Designing an antibody Fv against a DUF59 domain-containing protein

Our target is a DUF59 domain-containing protein from a Candidatus Bathyarchaeota archaeon: MRWNPSHPVCEETFKTCPLANSSMRRPLMDKDTVMEVLGKVYDPEYPLSVTELKIVEEEDIDISDEGLTVQFKPTTPYCPMGGIIGILIKYALEKKLGIPVKVKVKSGSHVQEEIFNEMLNQEDKYREILKKLEDSGILKSCVSF

We start from this Fv, with heavy (H:) and light (L:) chains each numbered sequentially: VH: QVQLQESGPGLVKPSETLSLTCTVSGFSSGLSMDHWVRQAPGKGLEWLGVIYDDGETYYNTPFTSRLTISVDTSKNQFSLKLSSVTAADTAVYYCAREDSSSGQHWGQGTLVTVSS VL: EIVLTQSPDFQSVTPKEKVTITCRASQSIFFFLHWYQQKPDQSPKLLIKHADFLTSGIPSRFSGSGSGTDFTLTINSLEAEDAATYYCQQSVSRIYTFGQGTKLEIK

Computed backbone of the complex, before any changes:
Amino acid sequence: MRWNPSHPVCEETFKTCPLANSSMRRPLMDKDTVMEVLGKVYDPEYPLSVTELKIVEEEDIDISDEGLTVQFKPTTPYCPMGGIIGILIKYALEKKLGIPVKVKVKSGSHVQEEIFNEMLNQEDKYREILKKLEDSGILKSCVSF
Amino acid sequence: QVQLQESGPGLVKPSETLSLTCTVSGFSSGLSMDHWVRQAPGKGLEWLGVIYDDGETYYNTPFTSRLTISVDTSKNQFSLKLSSVTAADTAVYYCAREDSSSGQHWGQGTLVTVSS
Amino acid sequence: EIVLTQSPDFQSVTPKEKVTITCRASQSIFFFLHWYQQKPDQSPKLLIKHADFLTSGIPSRFSGSGSGTDFTLTINSLEAEDAATYYCQQSVSRIYTFGQGTKLEIK
Repeated sequence: MRWNPSHPVCEETFKTCPLANSSMRRPLMDKDTVMEVLGKVYDPEYPLSVTELKIVEEEDIDISDEGLTVQFKPTTPYCPMGGIIGILIKYALEKKLGIPVKVKVKSGSHVQEEIFNEMLNQEDKYREILKKLEDSGILKSCVSF
Repeated sequence: QVQLQESGPGLVKPSETLSLTCTVSGFSSGLSMDHWVRQAPGKGLEWLGVIYDDGETYYNTPFTSRLTISVDTSKNQFSLKLSSVTAADTAVYYCAREDSSSGQHWGQGTLVTVSS
Repeated sequence: EIVLTQSPDFQSVTPKEKVTITCRASQSIFFFLHWYQQKPDQSPKLLIKHADFLTSGIPSRFSGSGSGTDFTLTINSLEAEDAATYYCQQSVSRIYTFGQGTKLEIK
């Protein structure tokens, strides 16, 4: 619809041919795209991705008119490093997809799920923790892009 | 709401086993970790160990040979056994719970004196 | 084992002054550092979780900062009720450790 050969698309809107732009709009978000990005996010304690460890599975991804939400299940319900994975997931998805992403601990999967969800939901707290992960080198070592 | 209370003998003879029980009352749901912490008179806090609600335990290194933490879910209790005690084990003993739904809770502490 | 070293061990302070207590970890603990207050004959009370998250019900004059190995507890405008011993505690390991404590007294 955005491209019509019999109706020239306004180049001045995007300075380009709209068939190349409107027909080639960024692809619709789908779960395969999300899983592909997460395949390059690694657990800080194991040399495996969050998808290989089943920390995020396809059923944990919700794509709706309200946006993208991802739930994650830490590898252990008790280790506090498990909550770091949520920060890594949110960072990787937002960086690669260019949209806000809601990340939350899968209910009942961690003893400290409430505080980790608070960290993930409060943008200023999320940014503070992200900076700490960047300064420590964890972010670069766990997100391969 | 969640309340913890330590119970057990206040006096234990050297070489015997120190045994304490923590009774948990009030609303508590979700995942939990149950801890024992002690404090010798005039000294700092010393973490002893933890039991998870799946029964797995982890002990501070100096105590791995003497310490047993266990749980009795039917009584909503968890327990500490410290074998072969000496005067150095005289302390206030605290139980504590970290709970996914209600946060962190501490008992009031109980003094255990090791003396002949 | 992760060792937490607090500084100072003891501080006598005037009411309304700013107080700073430090905690240094023997290896990186990221932000998994917690601060406790303990008054005489009382159980420890959690003040700050994860370096800078103030626990519900704790006065806003308390704040925390730091990451990695160096952490700070700050009390802005000290009050008499703040006389207590303060401990840092790490939870990055399944084996927790406490710092040796910092005792604050009011002049």

Every structure and effect we discuss is a computed prediction, not a measurement.

1. The first candidate combines H:S101N and L:F32N. H:Ser101, in CDR-H3, grazes Glu114 (target residues carry no prefix), while L:Phe32, in CDR-L1, rests against Pro80, Met81, Ile84 and Phe116. The predicted effect is strongly negative, so the starting design remains our baseline. No reliable pose emerges. A small polar amide probably suits that hydrophobic patch poorly, though we cannot separate the two substitutions.

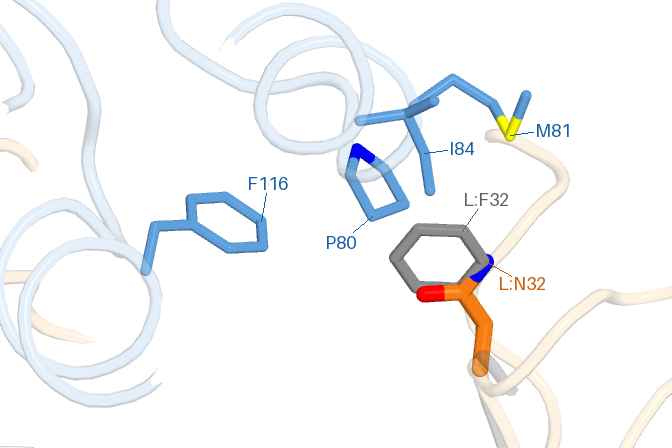
L:F32N laid onto the earlier pose, with the old side chain gray, the new one orange, and target Pro80, Met81, Ile84 and Phe116 blue. These views use one predicted model apiece and draw its polar contacts as dashes; the text follows the consensus of the predictions, so the two can differ.

2. Next come H:S100K and L:H50Y. H:Ser100, in CDR-H3, touches Val111 and shares a backbone hydrogen bond with it; L:His50, in CDR-L2, meets the helical residues Ile115 and Met119. The pair is computed to be favorable and becomes the baseline. The lysine contacts Gly108 and Val111 and forms a salt bridge with Glu113, the tyrosine adds Phe116, and L:Lys49 now reaches Ile115. Charge pairing and fuller aromatic packing may both contribute.

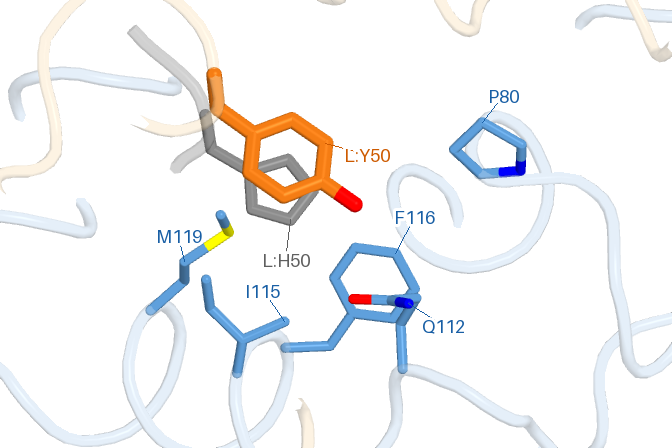
L:H50Y beside target Ile115, Phe116 and Met119.

3. Now take H:L31W with H:Y52F. H:Leu31, in CDR-H1, lies against Pro77, His110 and Val111, and H:Tyr52, in CDR-H2, against Tyr78. This candidate is computed to be highly unfavorable, and we drop it. The Fv cannot be placed with confidence. Tryptophan might crowd these target loops, or the lost hydroxyl might matter.

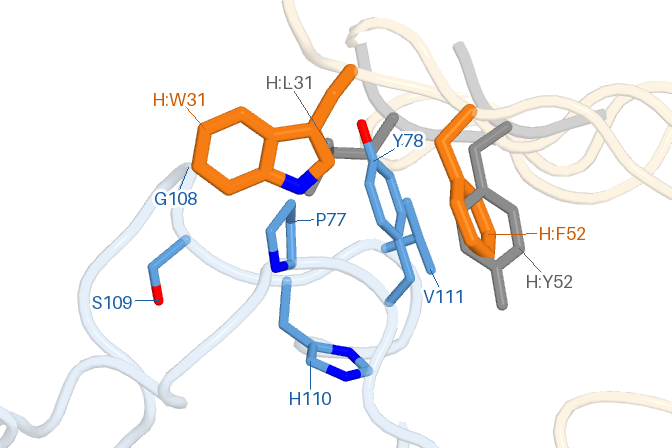
H:L31W and H:Y52F with target Pro77, Tyr78, His110 and Val111.

4. L:F30I replaces a CDR-L1 ring that touches Met81, Ser136 and Ile138. The predicted effect is large and positive, and we carry it forward. Isoleucine keeps Met81 and Ile138 but gives up Ser136. No added contact explains the gain; perhaps a compact, branched hydrophobe fits here more easily than a ring.

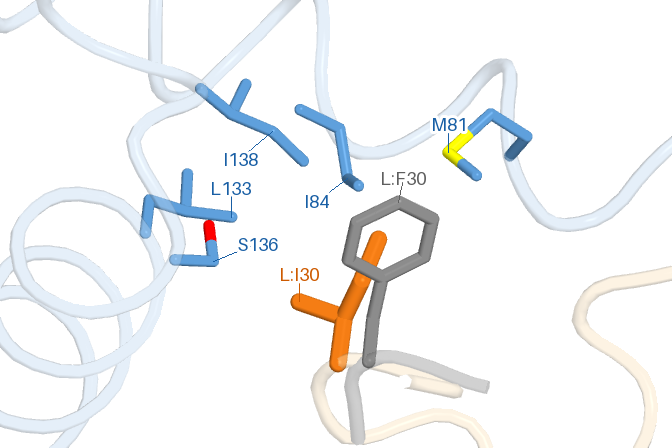
L:F30I near target Met81, Ser136 and Ile138.

5. In CDR-L3, L:V92F enlarges a valine that only brushes Met81. The predicted effect is neutral, so valine stays. Phenylalanine does settle against Met81, but that extra nonpolar contact apparently offers little net benefit.

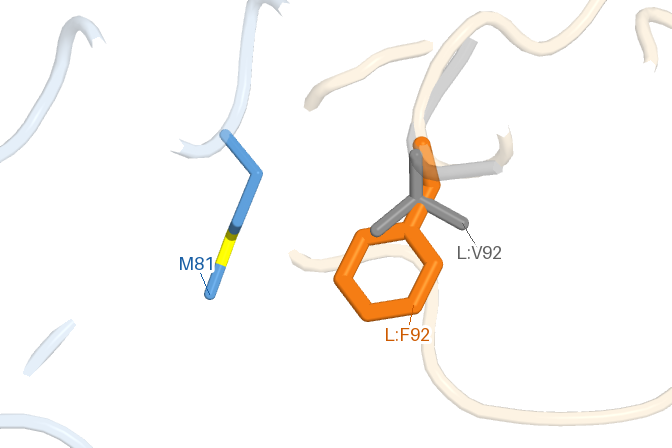
L:V92F next to target Met81.

6. Here L:Y50H accompanies L:R94Y. L:Tyr50 covers Ile115, Phe116 and Met119, while L:Arg94, in CDR-L3, has no consistent partner on the target. Together they are computed to be neutral, leaving the baseline unchanged. Histidine loses Phe116, and the new tyrosine finds Cys79 and Pro80. Contacts of H:Asp53 with Tyr78 and L:Ile30 with Met81 also disappear. Either both substitutions matter little, or they cancel.

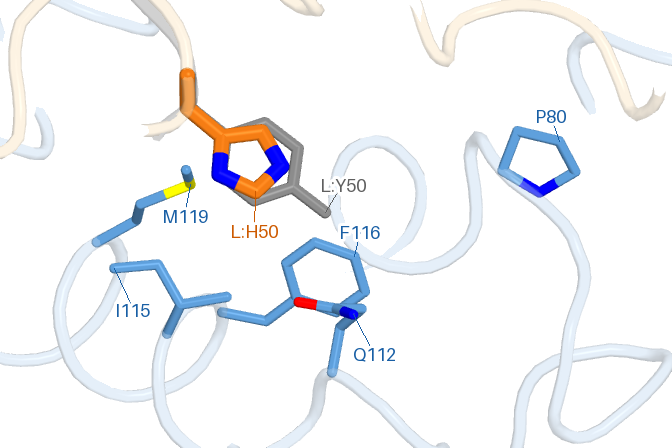
L:Y50H facing target Ile115, Phe116 and Met119.

7. What about L:R94Y alone, replacing that same unengaged arginine? Its predicted effect is positive, and it joins the baseline. The ring again lies on Cys79 and Pro80, plausibly covering nonpolar loop surface. L:Phe53 gains Ile129, although H:Asp53 and H:Asp54 let go of Tyr78. Because this candidate differs from the previous one only at L:50, we can also infer that tyrosine is preferred to histidine there.

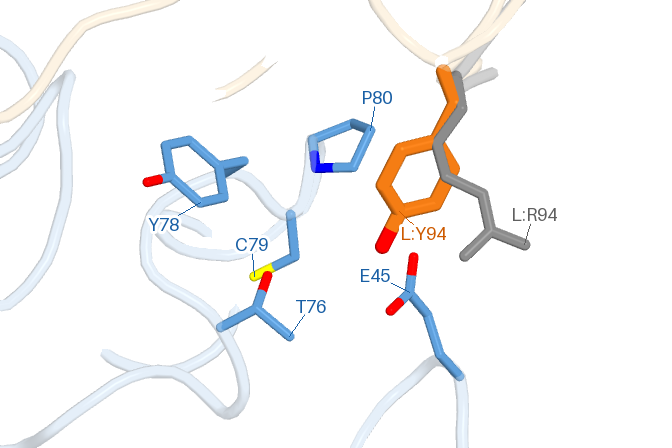
L:R94Y alongside target Tyr78, Cys79 and Pro80.

8. We turn to H:Y52I and L:I30H. In the baseline, H:Tyr52 leans on Tyr78 and L:Ile30 on Ile138. The combination is computed to be strongly unfavorable and is discarded. Both new residues keep those partners; L:Tyr94 gains Tyr78 and a hydrogen bond to Thr76, while H:Leu31 loses Val111. The cost could come from losing aromatic packing, from putting a polar ring beside Ile138, or both.

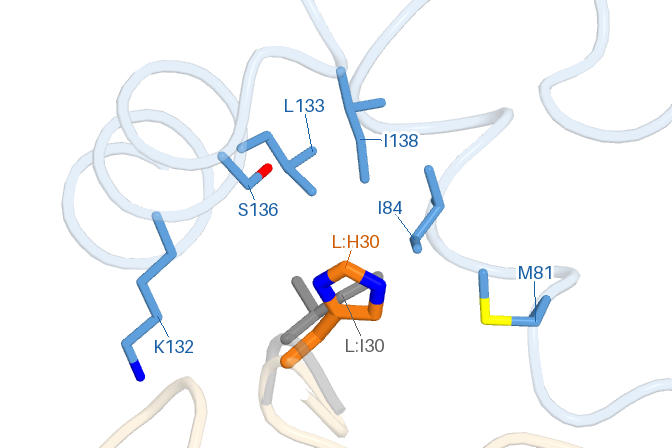
L:I30H near target Met81, Ser136 and Ile138.

9. H:S32V alters a CDR-H1 serine that skims Tyr78 and Val111. We see essentially no predicted change and keep serine. Valine only grazes Tyr78, while H:Asp53 and H:Asp54 regain that residue, the former with a hydrogen bond. The position seems too peripheral for a small hydrophobe to help.

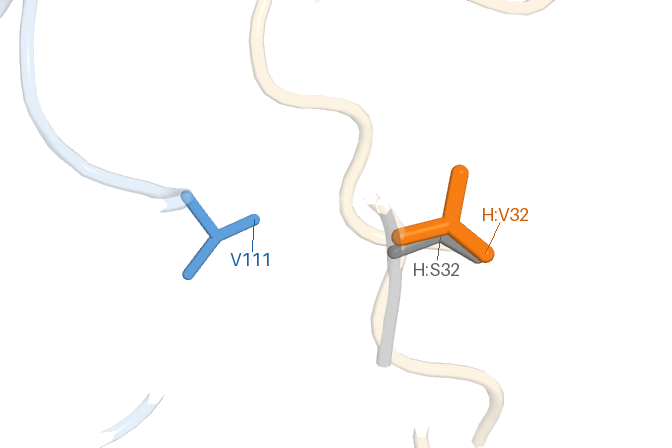
H:S32V with target Val111.

10. L:Y50W puts a larger ring where tyrosine meets Ile115, Phe116 and Met119. The predicted effect is strongly negative, and tyrosine stays. Tryptophan touches the same residues, but H:Glu98 loses its hydrogen bond to Gln112 and L:Phe31 loses Met119. With histidine also less suitable, the site appears to want an intermediate ring, one that reaches Phe116 without disturbing its neighbors.

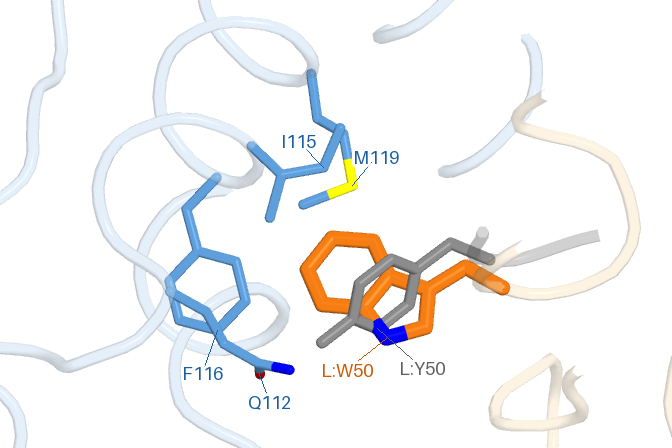
L:Y50W beside target Gln112, Ile115, Phe116 and Met119.

11. H:Y52L changes only the CDR-H2 tyrosine that lies against Tyr78. It is computed to be unfavorable, so we leave it behind. Leucine still touches Tyr78, as H:Asp53 now does, and hydrogen bonds appear from L:Asp52 to the Lys125 backbone and from L:Tyr94 to Thr76. These additions do not compensate, suggesting that tyrosine's flat ring or its hydroxyl supplies something an aliphatic side chain lacks.

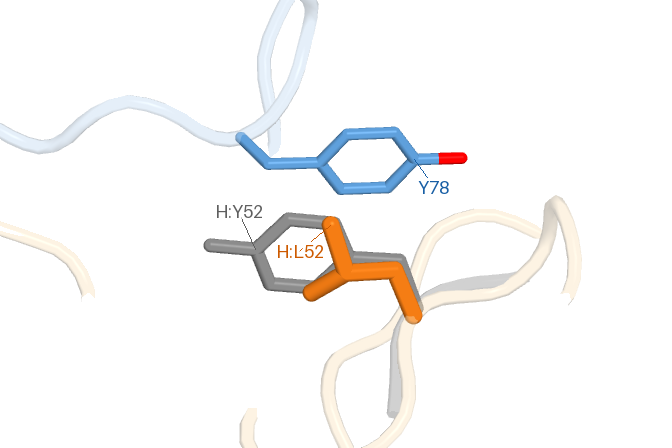
H:Y52L next to target Tyr78.

12. With L:Y94D, an acid replaces the ring resting on Cys79 and Pro80. Here the predicted effect is negative, and the baseline holds. Aspartate scarcely reaches Cys79, and L:Phe53 loses Ile129, though H:Asp53 and H:Asp54 return to Tyr78. Arginine and aspartate both trail tyrosine, so this loop probably rewards nonpolar coverage more than either charge.

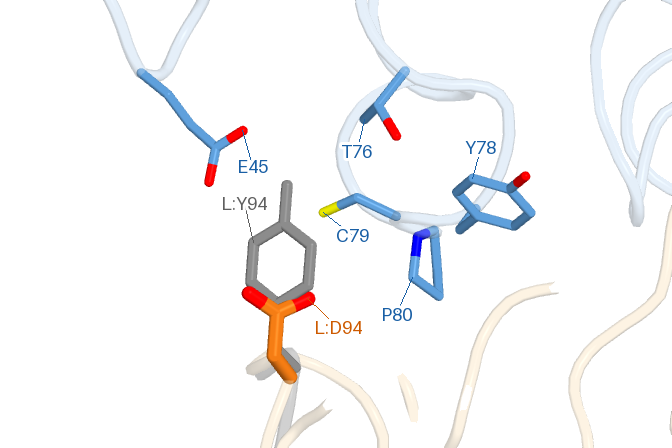
L:Y94D alongside target Tyr78, Cys79 and Pro80.

13. H:L31I swaps isomers where leucine contacts Pro77, Tyr78, His110 and Val111. The computed result is about even, and we retain leucine. Isoleucine touches Gly108 and Val111, and H:Asp53 gains a hydrogen bond to Tyr78. These loops seem to accommodate similarly sized hydrophobes in different ways.

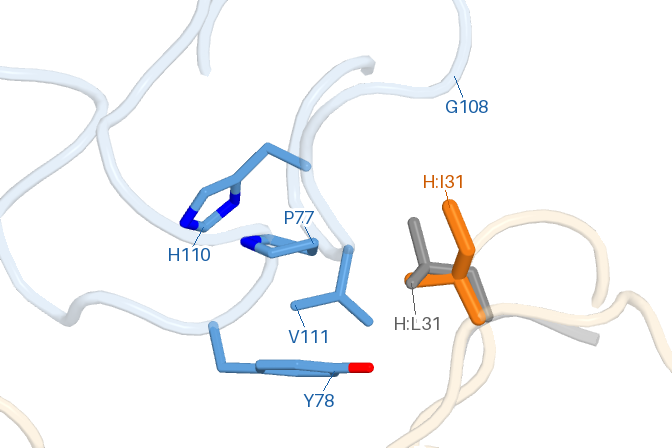
H:L31I among target Pro77, Tyr78, Gly108, His110 and Val111.

14. In CDR-H3, H:E98L removes the glutamate that hydrogen-bonds to Gln112. The substitution is computed to be neutral and is not adopted. Leucine nestles against Val111 and Gln112, while L:Tyr50 picks up a hydrogen bond to Gln112. New packing and a replacement polar partner may offset the lost bond.

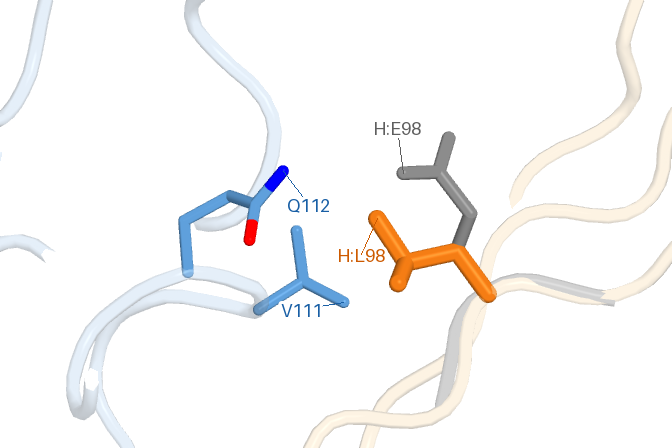
H:E98L with target Val111 and Gln112.

15. Consider L:F31Y together with L:V92Y. L:Phe31, in CDR-L1, sits among the helical residues Ile84, Met119, Ile129 and Lys132; L:Val92 lightly touches Pro80 and Met81. The predicted effect is negative, and neither is kept. L:Tyr31 loses Met119 and Lys132, L:Tyr92 rests on Met81, and L:Asp52 gains a backbone hydrogen bond to Lys125. A hydroxyl may fit poorly in the largely nonpolar site around L:31, but this pair cannot establish that.

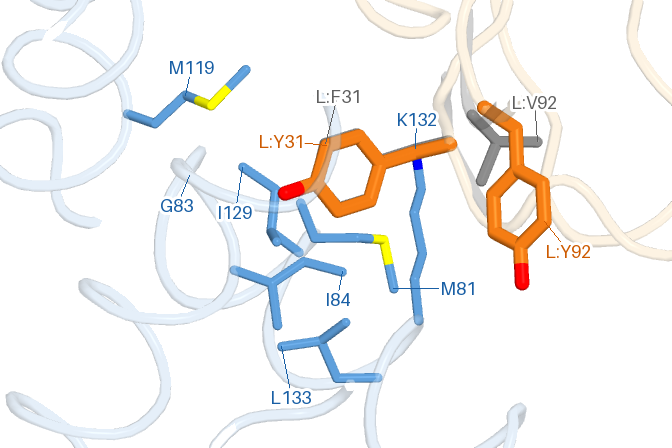
L:F31Y and L:V92Y with target Met81, Ile84, Met119, Ile129 and Lys132.

16. L:F31G removes that same phenylalanine side chain from Ile84, Met119, Ile129 and Lys132. This is computed to be very unfavorable, so phenylalanine remains. Glycine keeps only a faint contact with Lys132. The likely cost is lost hydrophobic packing, perhaps compounded by a more flexible loop.

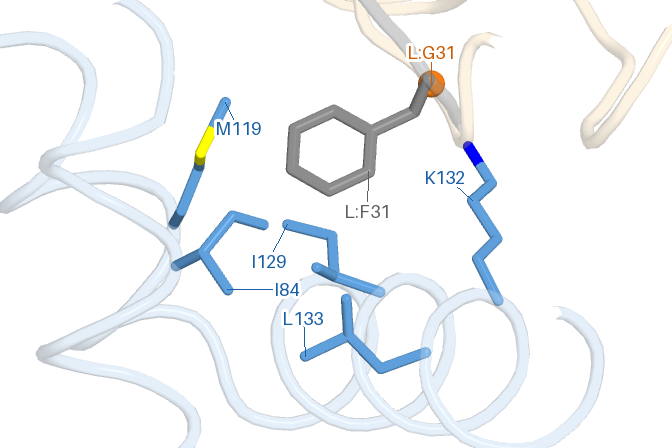
L:F31G amid target Ile84, Met119, Ile129 and Lys132.

17. H:S101R and L:F31L change the serine at the edge of Glu114 and the ring spanning Ile84, Met119, Ile129 and Lys132. Their predicted effect is negative, and the baseline stands. Arginine merely brushes Glu114, with no salt bridge, while leucine holds only Ile129. Although the substitutions are not separated, this suggests that L:31 needs the ring's shape as well as its hydrophobicity.

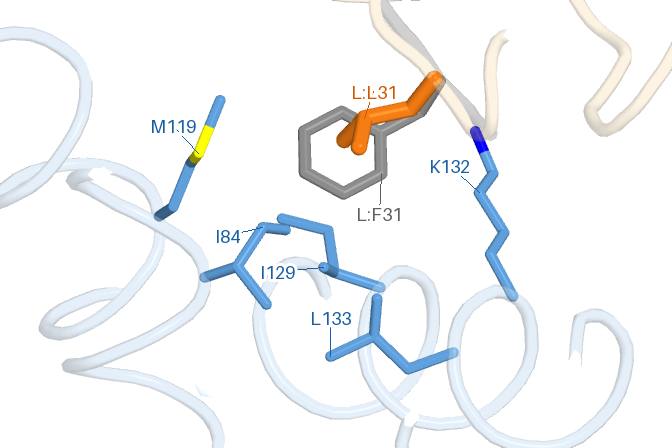
L:F31L near target Ile84, Met119, Ile129 and Lys132.

The best design overall is candidate 7, carrying H:S100K, L:F30I, L:H50Y and L:R94Y, and it is computed to be far more favorable than the start, with a confidently predicted interface.

Its sequence is: VH: QVQLQESGPGLVKPSETLSLTCTVSGFSSGLSMDHWVRQAPGKGLEWLGVIYDDGETYYNTPFTSRLTISVDTSKNQFSLKLSSVTAADTAVYYCAREDKSSGQHWGQGTLVTVSS VL: EIVLTQSPDFQSVTPKEKVTITCRASQSIIFFLHWYQQKPDQSPKLLIKYADFLTSGIPSRFSGSGSGTDFTLTINSLEAEDAATYYCQQSVSYIYTFGQGTKLEIK

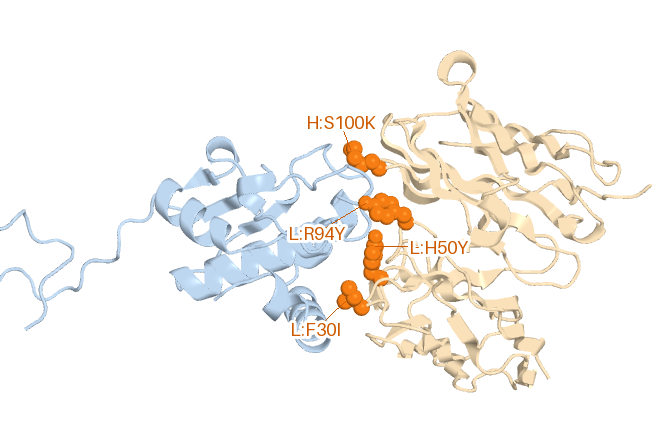
The final complex, with the target pale blue, the binder pale orange, and side chains that differ from the start as orange spheres.

So what does this target want? Against its helices, the predictions favor well-fitted rings: phenylalanine at L:31 and tyrosine at L:50. L:Phe32 and L:Phe53 extend that packing, though neither is tested alone. Beside Ile138, isoleucine is strongly preferred to phenylalanine at L:30. On the target's loops, the predictions favor tyrosine at H:52 for Tyr78, tyrosine at L:94 for Cys79 and Pro80, and either leucine or isoleucine at H:31. Modelled salt bridges join H:Lys100 to Glu113 and L:Asp52 to Lys125 and Lys132, but their individual value is unknown.

The predictions argue against glycine at L:31, tryptophan or histidine at L:50, leucine at H:52, and arginine or aspartate at L:94. Polar residues at L:30 or L:32, tyrosine or leucine at L:31, and tryptophan at H:31 are suspect too, on evidence from paired substitutions only. Extra packing at L:92 or H:98 brings no computed gain, so the fit of a side chain appears to matter more than simply adding contact.